A nanobody interface on a DUF1934 protein from Brevibacillus

The target was a DUF1934 domain-containing protein from Brevibacillus. Its binding site lay across several β-strands and adjoining loops, where aliphatic and aromatic side chains were interspersed with polar and charged ones.

Target sequence: MQEVQLSLSIIQKAEGQTDKTDLQMSGKASLRNSSWFLHYKEEIEGAGEVSNIVRINPDSTQLLRQGSLQMKQIFEKGKGTDSLYSSPYGNMQMHTHTRTYKVTYQSEKPIHVFIAYQLWLSGQYVGEFEWDMKIAWD

Starting nanobody sequence: QVQLVESGGGLVQAGGSLRLSCAASGSISSISGMGWYRQAPGKQRDFLAVIYRSGGTYYADSVKGRFTISRDNAKNTAYLQMNSLKVEDTAVYYCAALDLRNLFPQYWGQGTQVTVSS

Backbone model:
């Protein structure tokens, strides 16, 4: 596994406003069966440590989050996907419609994953989001 | 950091109405929605309602039709209008803010007591 430095921006667009959360973290990357996997951990107040596994393919990305939050979010280019989201304060059905999916590679390694999607929780529209990850290889 | 301050709790007779307010301050750009929960003595904290930045709302079945969540974006304030109150609605009511990344109640107010008497 290789060490990587990860920069993640989550952007929400709603009501004519744009809101953003930025995270910087160290992670590990590996190639398995033609998919790149990123592993990183977060400390989330109220949930403790959450492990993240990101499986990157040319036309899809899977995000698996494990801990007291449990979520598998699937981003398939141009498609809607369903998943369950479990937390200490309740479970919700997630519907994700991926509008834009782009992975930029350098020397066959992903350096940027950009995902624009719409989200519904338990049938209610939450908003439009961007998941923007930049990957710095050592 | 997001700080949440609830107000509007108190004593009300069964069948009555009450309006709770929750003012948010601090780093509010990290919030994707605001919600209300309640906790009766000896019970777990229960979800009641949420309003997302999109304006979408979702209610627990136990309060649907009686409670209405709303928001004033200019004041960064969420409201819970509670009608047709029952004795079993007696609890501490908590406001919560859902963070943008996790869609999870990450910030909590200190709670406001609502007591419904027969």
């Amino acid at each position: 596994m290789q060490e990587v430095q990860l920069s993640l921006s989550i952007i929400q667009k709603a009501e004519g406003q744009t809101d953003k959360t930025d995270l910087q973290m160290s992670g590990k990357a590996s190639l398995r069966n033609s998919s790149w996997f990123l592993h990183y951990k977060e400390e989330i107040e109220g949930a403790g440590e959450v492990s993240n596994i990101v499986r990157i393919n040319p036309d899809s990305t899977q995000l698996l989050r494990q801990g007291s939050l449990q979520m598998k979010q699937i981003f398939e280019k141009g498609k809607g996907t369903d998943s369950l989201y479990s937390s200490p304060y309740g479970n919700m059905q997630m519907h994700t419609h991926t509008r834009t999916y782009k992975v930029t590679y350098q020397s066959e390694k992903p350096i940027h994953v950009f995902i624009a999607y719409q989200l519904w929780l338990s049938g209610q529209y939450v908003g439009e989001f961007e998941w923007d990850m930049k990957i710095a290889w050592d | 950091q997001v700080q949440l301050v609830e107000s509007g709790g108190g004593l009300v007779q069964a069948g009555g109405s009450l309006r709770l307010s929750c003012a948010a301050s601090g780093s509010i750009s990290s919030i994707s929605g605001m919600g209300w929960y309640r906790q009766a003595p000896g019970k777990q904290r229960d979800f009641l309602a949420v309003i997302y930045r999109s304006g979408g709302t979702y209610y627990a079945d136990s309060v649907k039709g009686r409670f209405t969540i709303s928001r004033d974006n200019a004041k960064n304030t969420a409201y819970l209008q509670m009608n047709s109150l029952k004795v079993e609605d007696t609890a501490v009511y908590y406001c919560a803010a859902l963070d943008l990344r996790n869609l999870f109640p990450q910030y909590w107010g200190q709670g406001t007591q609502v007591t419904v008497s027969s």

Nothing was measured experimentally: all structures were computed, and each outcome was judged from the predicted interface. Residues were numbered sequentially along each chain, not by an antibody scheme.

In the starting model, the nanobody's third complementarity-determining region (CDR3) stretched from target Ile10 to Tyr89, while CDR2 lay against target Gln12 and the segment from Leu121 to Val126. Each round mutated the best design so far, termed the parent, and was compared with it. Mutated positions always belonged to the binder.

1. Ser54Asp + Phe104Gln was predicted to be strongly deleterious. In the parent, Ser54 of CDR2 hydrogen-bonded to the backbone of target Tyr125 and Val126, and Phe104 of CDR3 rested among target Ala47, Leu69, Ser87 and Tyr89. The mutant could not be placed reliably on the target, so neither the added charge nor the lost ring could be singled out.

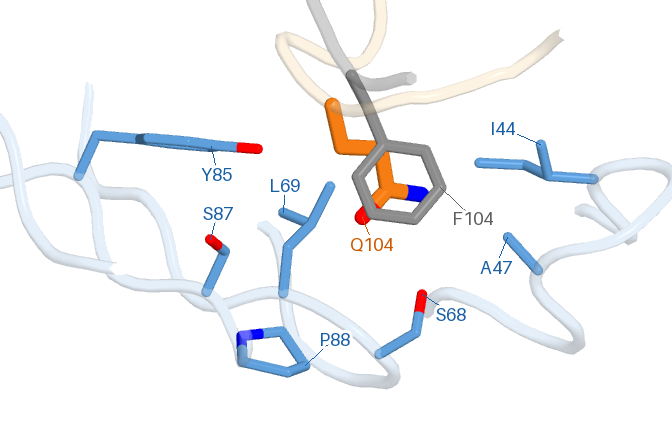
Phe104Gln, with the old side chain in gray, the new one in orange and target residues, including Ala47, Leu69 and Ser87, in blue. Throughout, dashed lines are the polar contacts of just the one model drawn; the description keeps to bonds found in a majority of the models.

2. Ser32Asn, in CDR1, was predicted to be neutral and was not retained. Serine had only grazed target Gln12, whereas the longer asparagine hydrogen-bonded to it. The bond may have done little more than replace interactions with water.

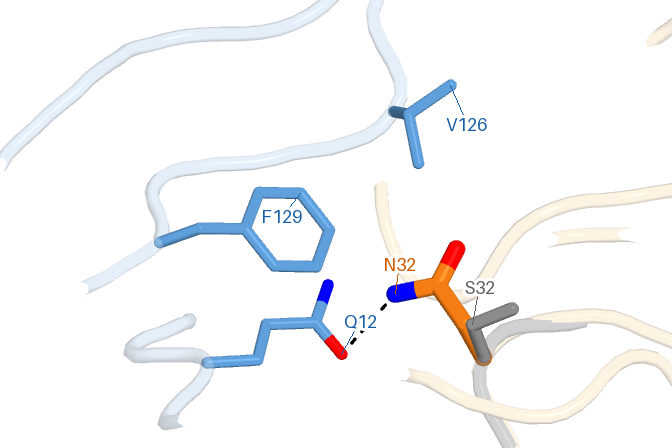
Ser32Asn beside target Gln12, Val126 and Phe129.

3. Predicted affinity fell with Gly55Ala + Leu100Asp. Leu100 of CDR3 had lain against target Ile10, Gln12 and Asp19, but aspartate kept only Gln12. Position 55 remained at the fringe of target Glu15, and binder Gln106 gained contact with target Glu45. Replacing a hydrophobic group with a carboxylate near target Asp19 was a plausible, though not isolated, cause.

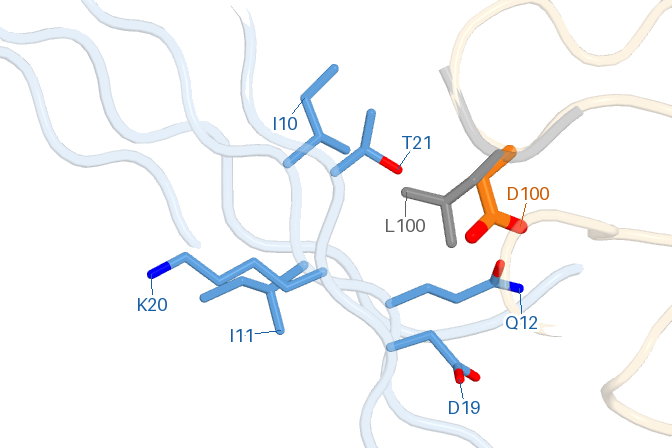
Leu100Asp with target Ile10, Gln12 and Asp19.

4. Leu103Arg + Phe104Trp + Pro105Gly was expected to reduce affinity. The binder shifted, and CDR3 changed partners. Residue 103 left target Leu119 and Leu121 to form a salt bridge with Glu42, close to the like charge of Arg65. Trp104 took over the vacated leucines, abandoning the target's Leu69 and Tyr89, and Gly105 lacked proline's contact with Tyr89. The new contacts apparently did not compensate for the original arrangement.

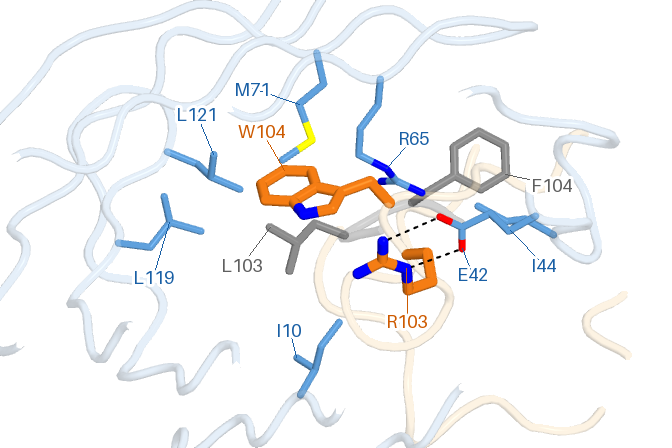
Leu103Arg + Phe104Trp among target Glu42, Arg65, Leu119 and Leu121.

5. The Tyr58Lys + Leu100Pro variant was predicted to bind far worse. Tyr58 had leaned on target Ser122 and Gln124, and Leu100 on the surface around target Ile10, but no dependable model of the new complex emerged. Proline restricts the backbone and might have distorted CDR3, although its effect could not be separated from that of the lysine.

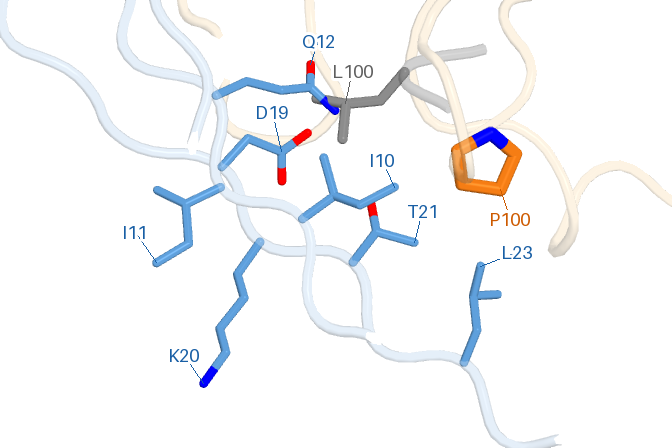
Leu100Pro with target Ile10, Gln12, Asp19 and Thr21.

6. Arg53Tyr left predicted affinity essentially unchanged, and the parent was kept. This CDR2 arginine had contacted target Gln12, hydrogen-bonded to Gln17 and formed a salt bridge with Asp19, all of which tyrosine merely skimmed. Those interactions therefore seemed to contribute little net benefit.

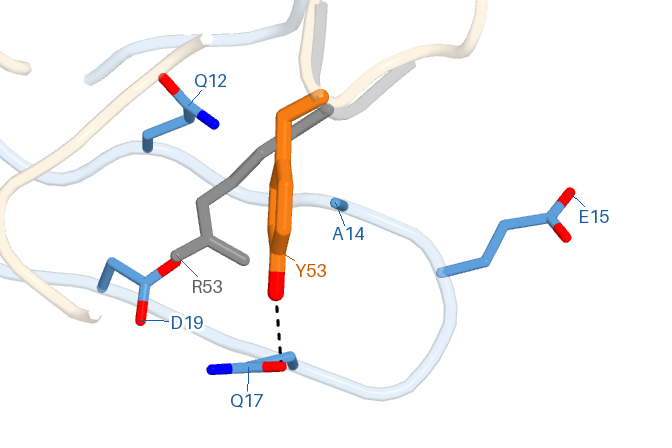
Arg53Tyr near target Gln12, Gln17 and Asp19.

7. Tyr52Trp + Thr57Ser + Asn102Arg was predicted to be deleterious. Arg102 stayed against target Ile44 and Leu69 but lost the hydrogen bonds that Asn102 had made to target Arg65 and, through its backbone, Tyr85. The binder also moved, taking residue 52 from target Leu121 toward Gln12 and Phe129, while residue 57 remained peripheral. Either enlarged side chain could have caused the displacement.

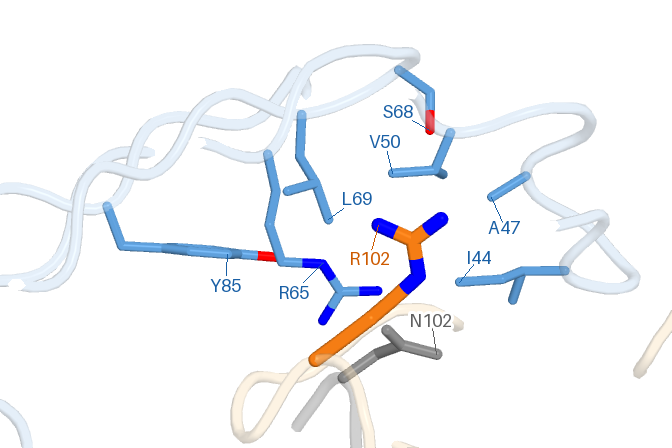
Asn102Arg among target Ile44, Arg65, Leu69 and Tyr85.

8. No appreciable change in affinity was expected from Gln106Asn, which was not adopted. Glutamine had brushed target Ile44 and Glu45. Asparagine hydrogen-bonded to the Glu45 backbone, and binder Tyr107 also met that residue. As in round 2, an added hydrogen bond was not enough to improve the prediction.

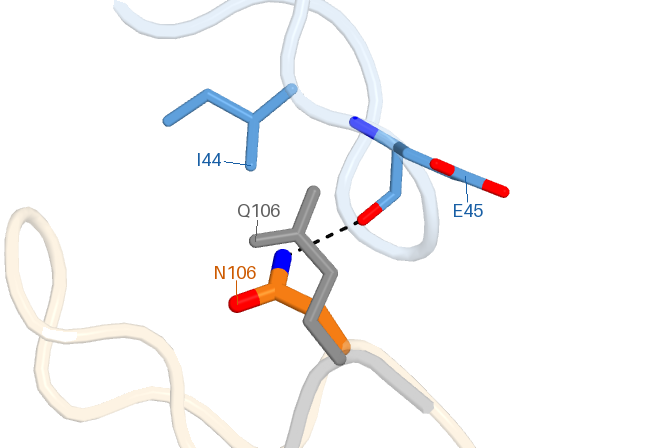
Gln106Asn beside target Ile44 and Glu45.

9. Predicted affinity rose with Tyr58Asp + Leu100Phe, and this variant became the parent. Phe100 preserved leucine's contacts with target Ile10, Gln12 and Asp19 and extended to Lys20, Thr21 and Phe129. Asp58 still touched target Gln124 but no longer Ser122. Broader coverage of the strands by a flat, nonpolar ring was the likeliest explanation, although neither mutation was tested alone.

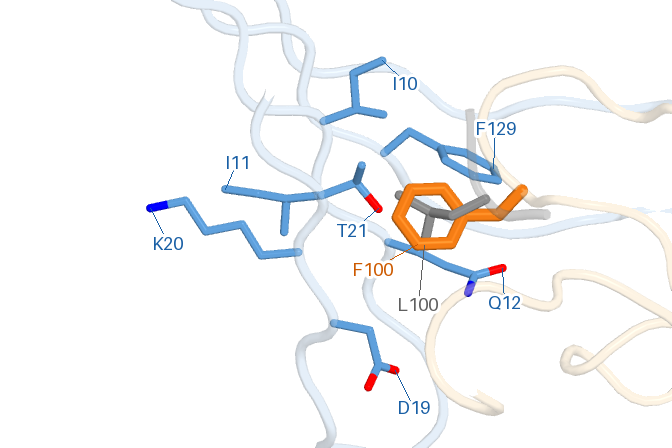
Leu100Phe with target Ile10, Gln12, Asp19, Lys20, Thr21 and Phe129.

10. Ser32Asp + Ser54Ala + Asp58Gln was predicted to bind worse than the new parent. Alanine remained against target Tyr125 and Val126 but lacked the hydroxyl that had bonded to the Tyr125 backbone. Asp32 gained a hydrogen bond to target Gln12, and Gln58 bonded to target Ser122 and the Leu121 backbone. Losses elsewhere, including the contact of binder Leu103 with target Leu119, may have outweighed these polar gains.

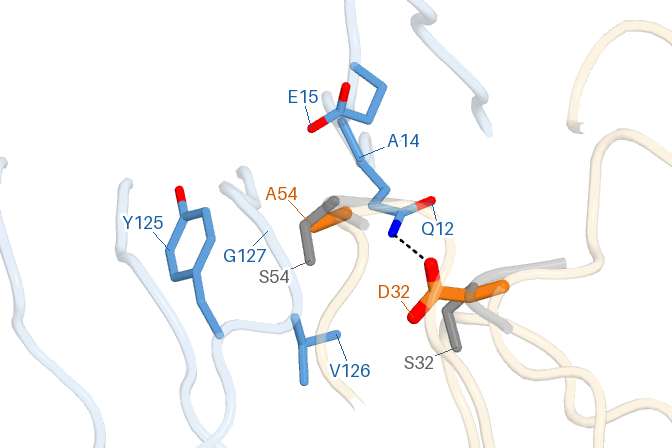
Ser32Asp + Ser54Ala near target Gln12, Tyr125 and Val126.

11. The predicted effect of Leu103Tyr was neutral, so leucine stayed. Tyrosine maintained contact with target Leu119 and Leu121, reached Phe129 and hydrogen-bonded to Tyr117, but the bond from the binder backbone to target Tyr85 disappeared. This hydrophobic patch evidently had room for a ring, with gains and losses perhaps cancelling.

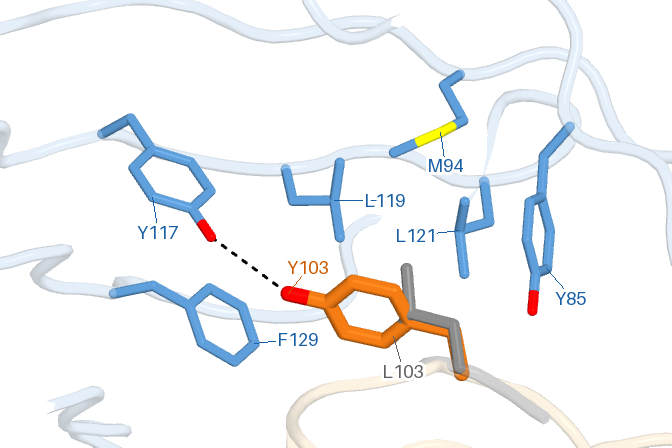
Leu103Tyr among target Tyr85, Tyr117, Leu119, Leu121 and Phe129.

12. Gly56Asn + Thr57Ser + Pro105Val was expected to reduce affinity sharply. Asn56 added a hydrogen bond to the backbone of target Tyr125, and Ser57, like threonine, scarcely reached target Gln124. Val105 largely lost proline's contact with target Tyr89, while binder Phe100 withdrew from target Asp19 and Lys20. Proline may have held CDR3 in shape, but these modest contact changes did not fully explain so large a decline.

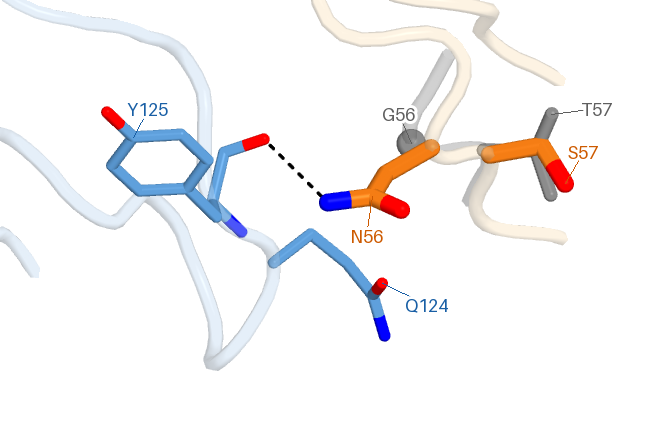
Gly56Asn + Thr57Ser beside target Gln124 and Tyr125.

13. Ser54Leu was predicted to bind about as well as the parent and was not carried forward. Leucine gave up the hydrogen bond to the target Tyr125 backbone, yet stayed against Tyr125 and Val126 and also reached Ala14 and Glu15. The serine bond thus appeared dispensable when a larger side chain supplied other contacts.

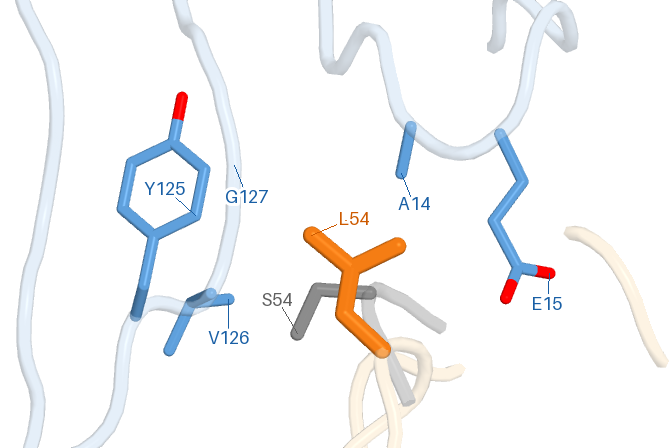
Ser54Leu with target Ala14, Glu15, Tyr125 and Val126.

14. Ser32Asn + Gly55Arg + Leu103Phe was predicted to be strongly beneficial, and all three mutations entered the parent. Phe103 retained leucine's contacts with target Leu119 and Leu121 and added Val126 and Phe129. Unlike Tyr103 in round 11, it also kept the backbone hydrogen bond to target Tyr85. Asn32 again bonded to target Gln12, and Arg55 just reached target Glu15, where glycine had made no consistent contact. Because Ser32Asn alone had been neutral in an earlier parent, better filling of the hydrophobic patch was an attractive explanation, but Arg55 or the combination could also have mattered.

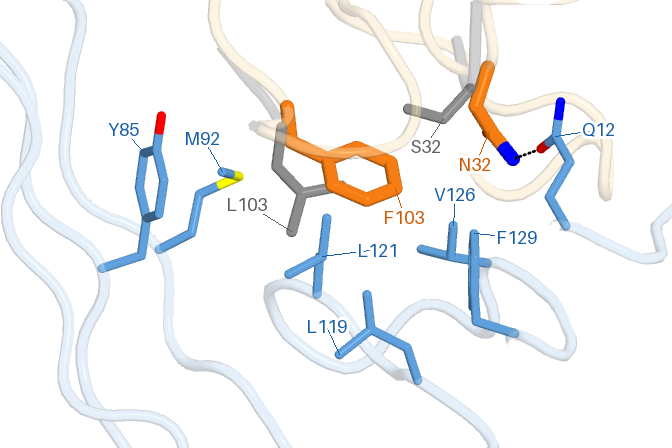
Ser32Asn + Leu103Phe with target Gln12, Tyr85, Leu119, Leu121, Val126 and Phe129.

15. With Ser54Gly + Arg101Lys + Phe104Ser, predicted affinity fell. Gly54 formed a backbone hydrogen bond with target Val126 in place of serine's contacts, and Lys101 preserved the salt bridge to target Glu42 but no longer reached Leu23. Whereas Phe104 had spanned target Gly46, Ala47, Leu69, Ser87 and Tyr89, serine touched only Tyr89. Binder Phe100 also lost part of its footprint, suggesting that reduced nonpolar contact along CDR3 contributed.

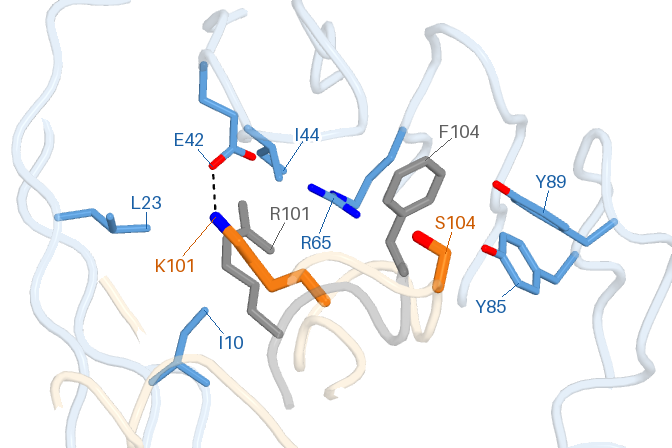
Arg101Lys + Phe104Ser among target Ile10, Leu23, Glu42, Arg65 and Tyr89.

16. Gly56Ser was expected to enhance affinity and was incorporated into the parent. Glycine had hardly met target Gln124, whereas serine settled against it and hydrogen-bonded to the Tyr125 backbone. Here the gain belonged to a single mutation, which probably secured CDR2 to the target strand. Asn56 had bonded to the same backbone in round 12, where its greater size or the accompanying mutations may have masked any benefit.

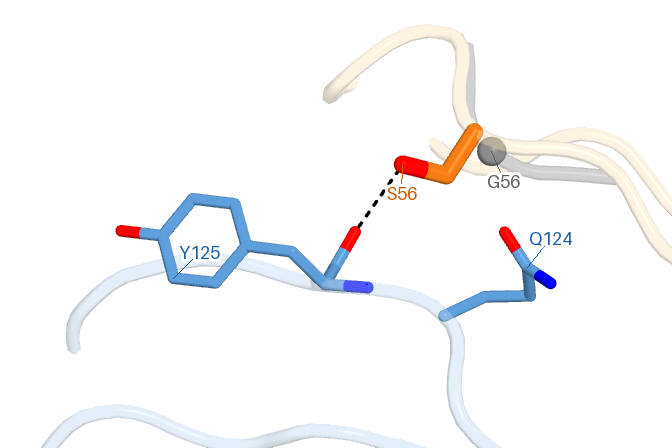
Gly56Ser beside target Gln124 and Tyr125.

17. Arg53Asn + Phe104Leu was predicted to bind much worse and was discarded. Asn53 lost the salt bridge to target Asp19, and Leu104 retained only target Leu69 from phenylalanine's broad footprint. Neighbouring binder Asn102 lost contact with Leu69, and Phe103 its bond to target Tyr85. Since position 53 had tolerated tyrosine, removal of the ring at 104 was the more probable cause, although it was not isolated.

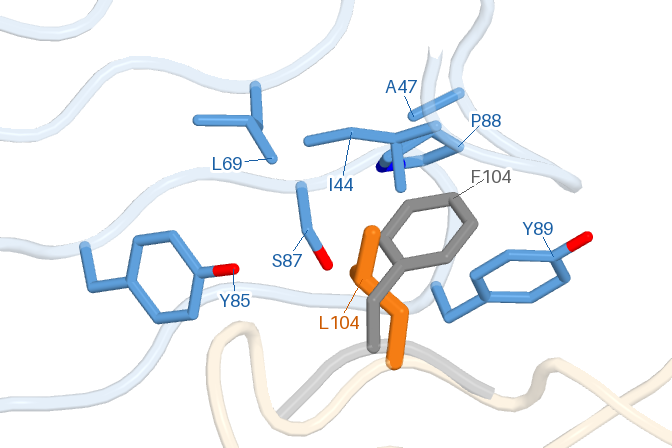
Phe104Leu among target Ala47, Leu69, Ser87 and Tyr89.

The best design overall came from round 16 and carried Ser32Asn + Gly55Arg + Gly56Ser + Tyr58Asp + Leu100Phe + Leu103Phe. It was predicted to bind far better than the starting nanobody, and its interface was modelled with confidence.

Final nanobody sequence: QVQLVESGGGLVQAGGSLRLSCAASGSISSINGMGWYRQAPGKQRDFLAVIYRSRSTDYADSVKGRFTISRDNAKNTAYLQMNSLKVEDTAVYYCAALDFRNFFPQYWGQGTQVTVSS

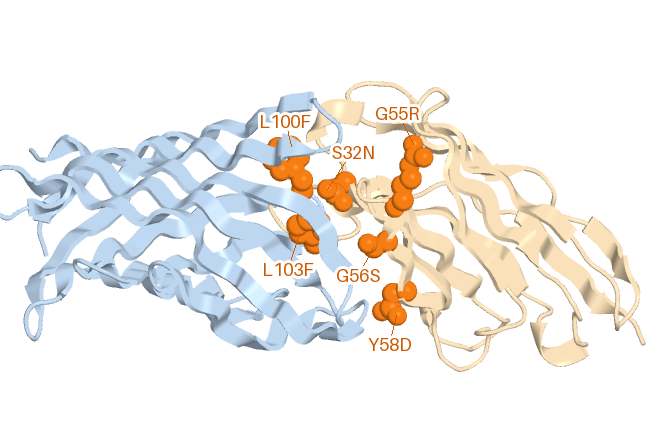
The final complex, with the target in pale blue, the binder in pale orange and side chains that differ from the start as orange spheres.

Taken together, the predictions favored a binder whose CDR3 carried the interface with aromatic side chains. Phenylalanine at 100 covered the strands around target Ile10 and Thr21, at 103 the patch of Leu119, Leu121, Val126 and Phe129, and at 104 the surface around Leu69 and Tyr89. Alongside these rings, the best design kept Arg101 paired with target Glu42, Asn102 bonded to target Arg65 and Tyr85, and Pro105 against target Tyr89. Most of these preferences were inferred from combined mutations.

In CDR2, the predictions favored a small hydrogen-bonding residue at 56, facing the backbone of target Tyr125. Binder Arg55 formed a salt bridge with target Glu15 in the final model, though its own contribution was untested, and positions 32, 53, 54 and 106 each tolerated a substitution. The changes to avoid, all seen in combinations predicted to bind worse, were aspartate or proline at 100, arginine at 102 or 103, and replacement of Phe104 or Pro105. Extra hydrogen bonds were no reliable route to higher predicted affinity, particularly when the nonpolar contacts of CDR3 were disturbed.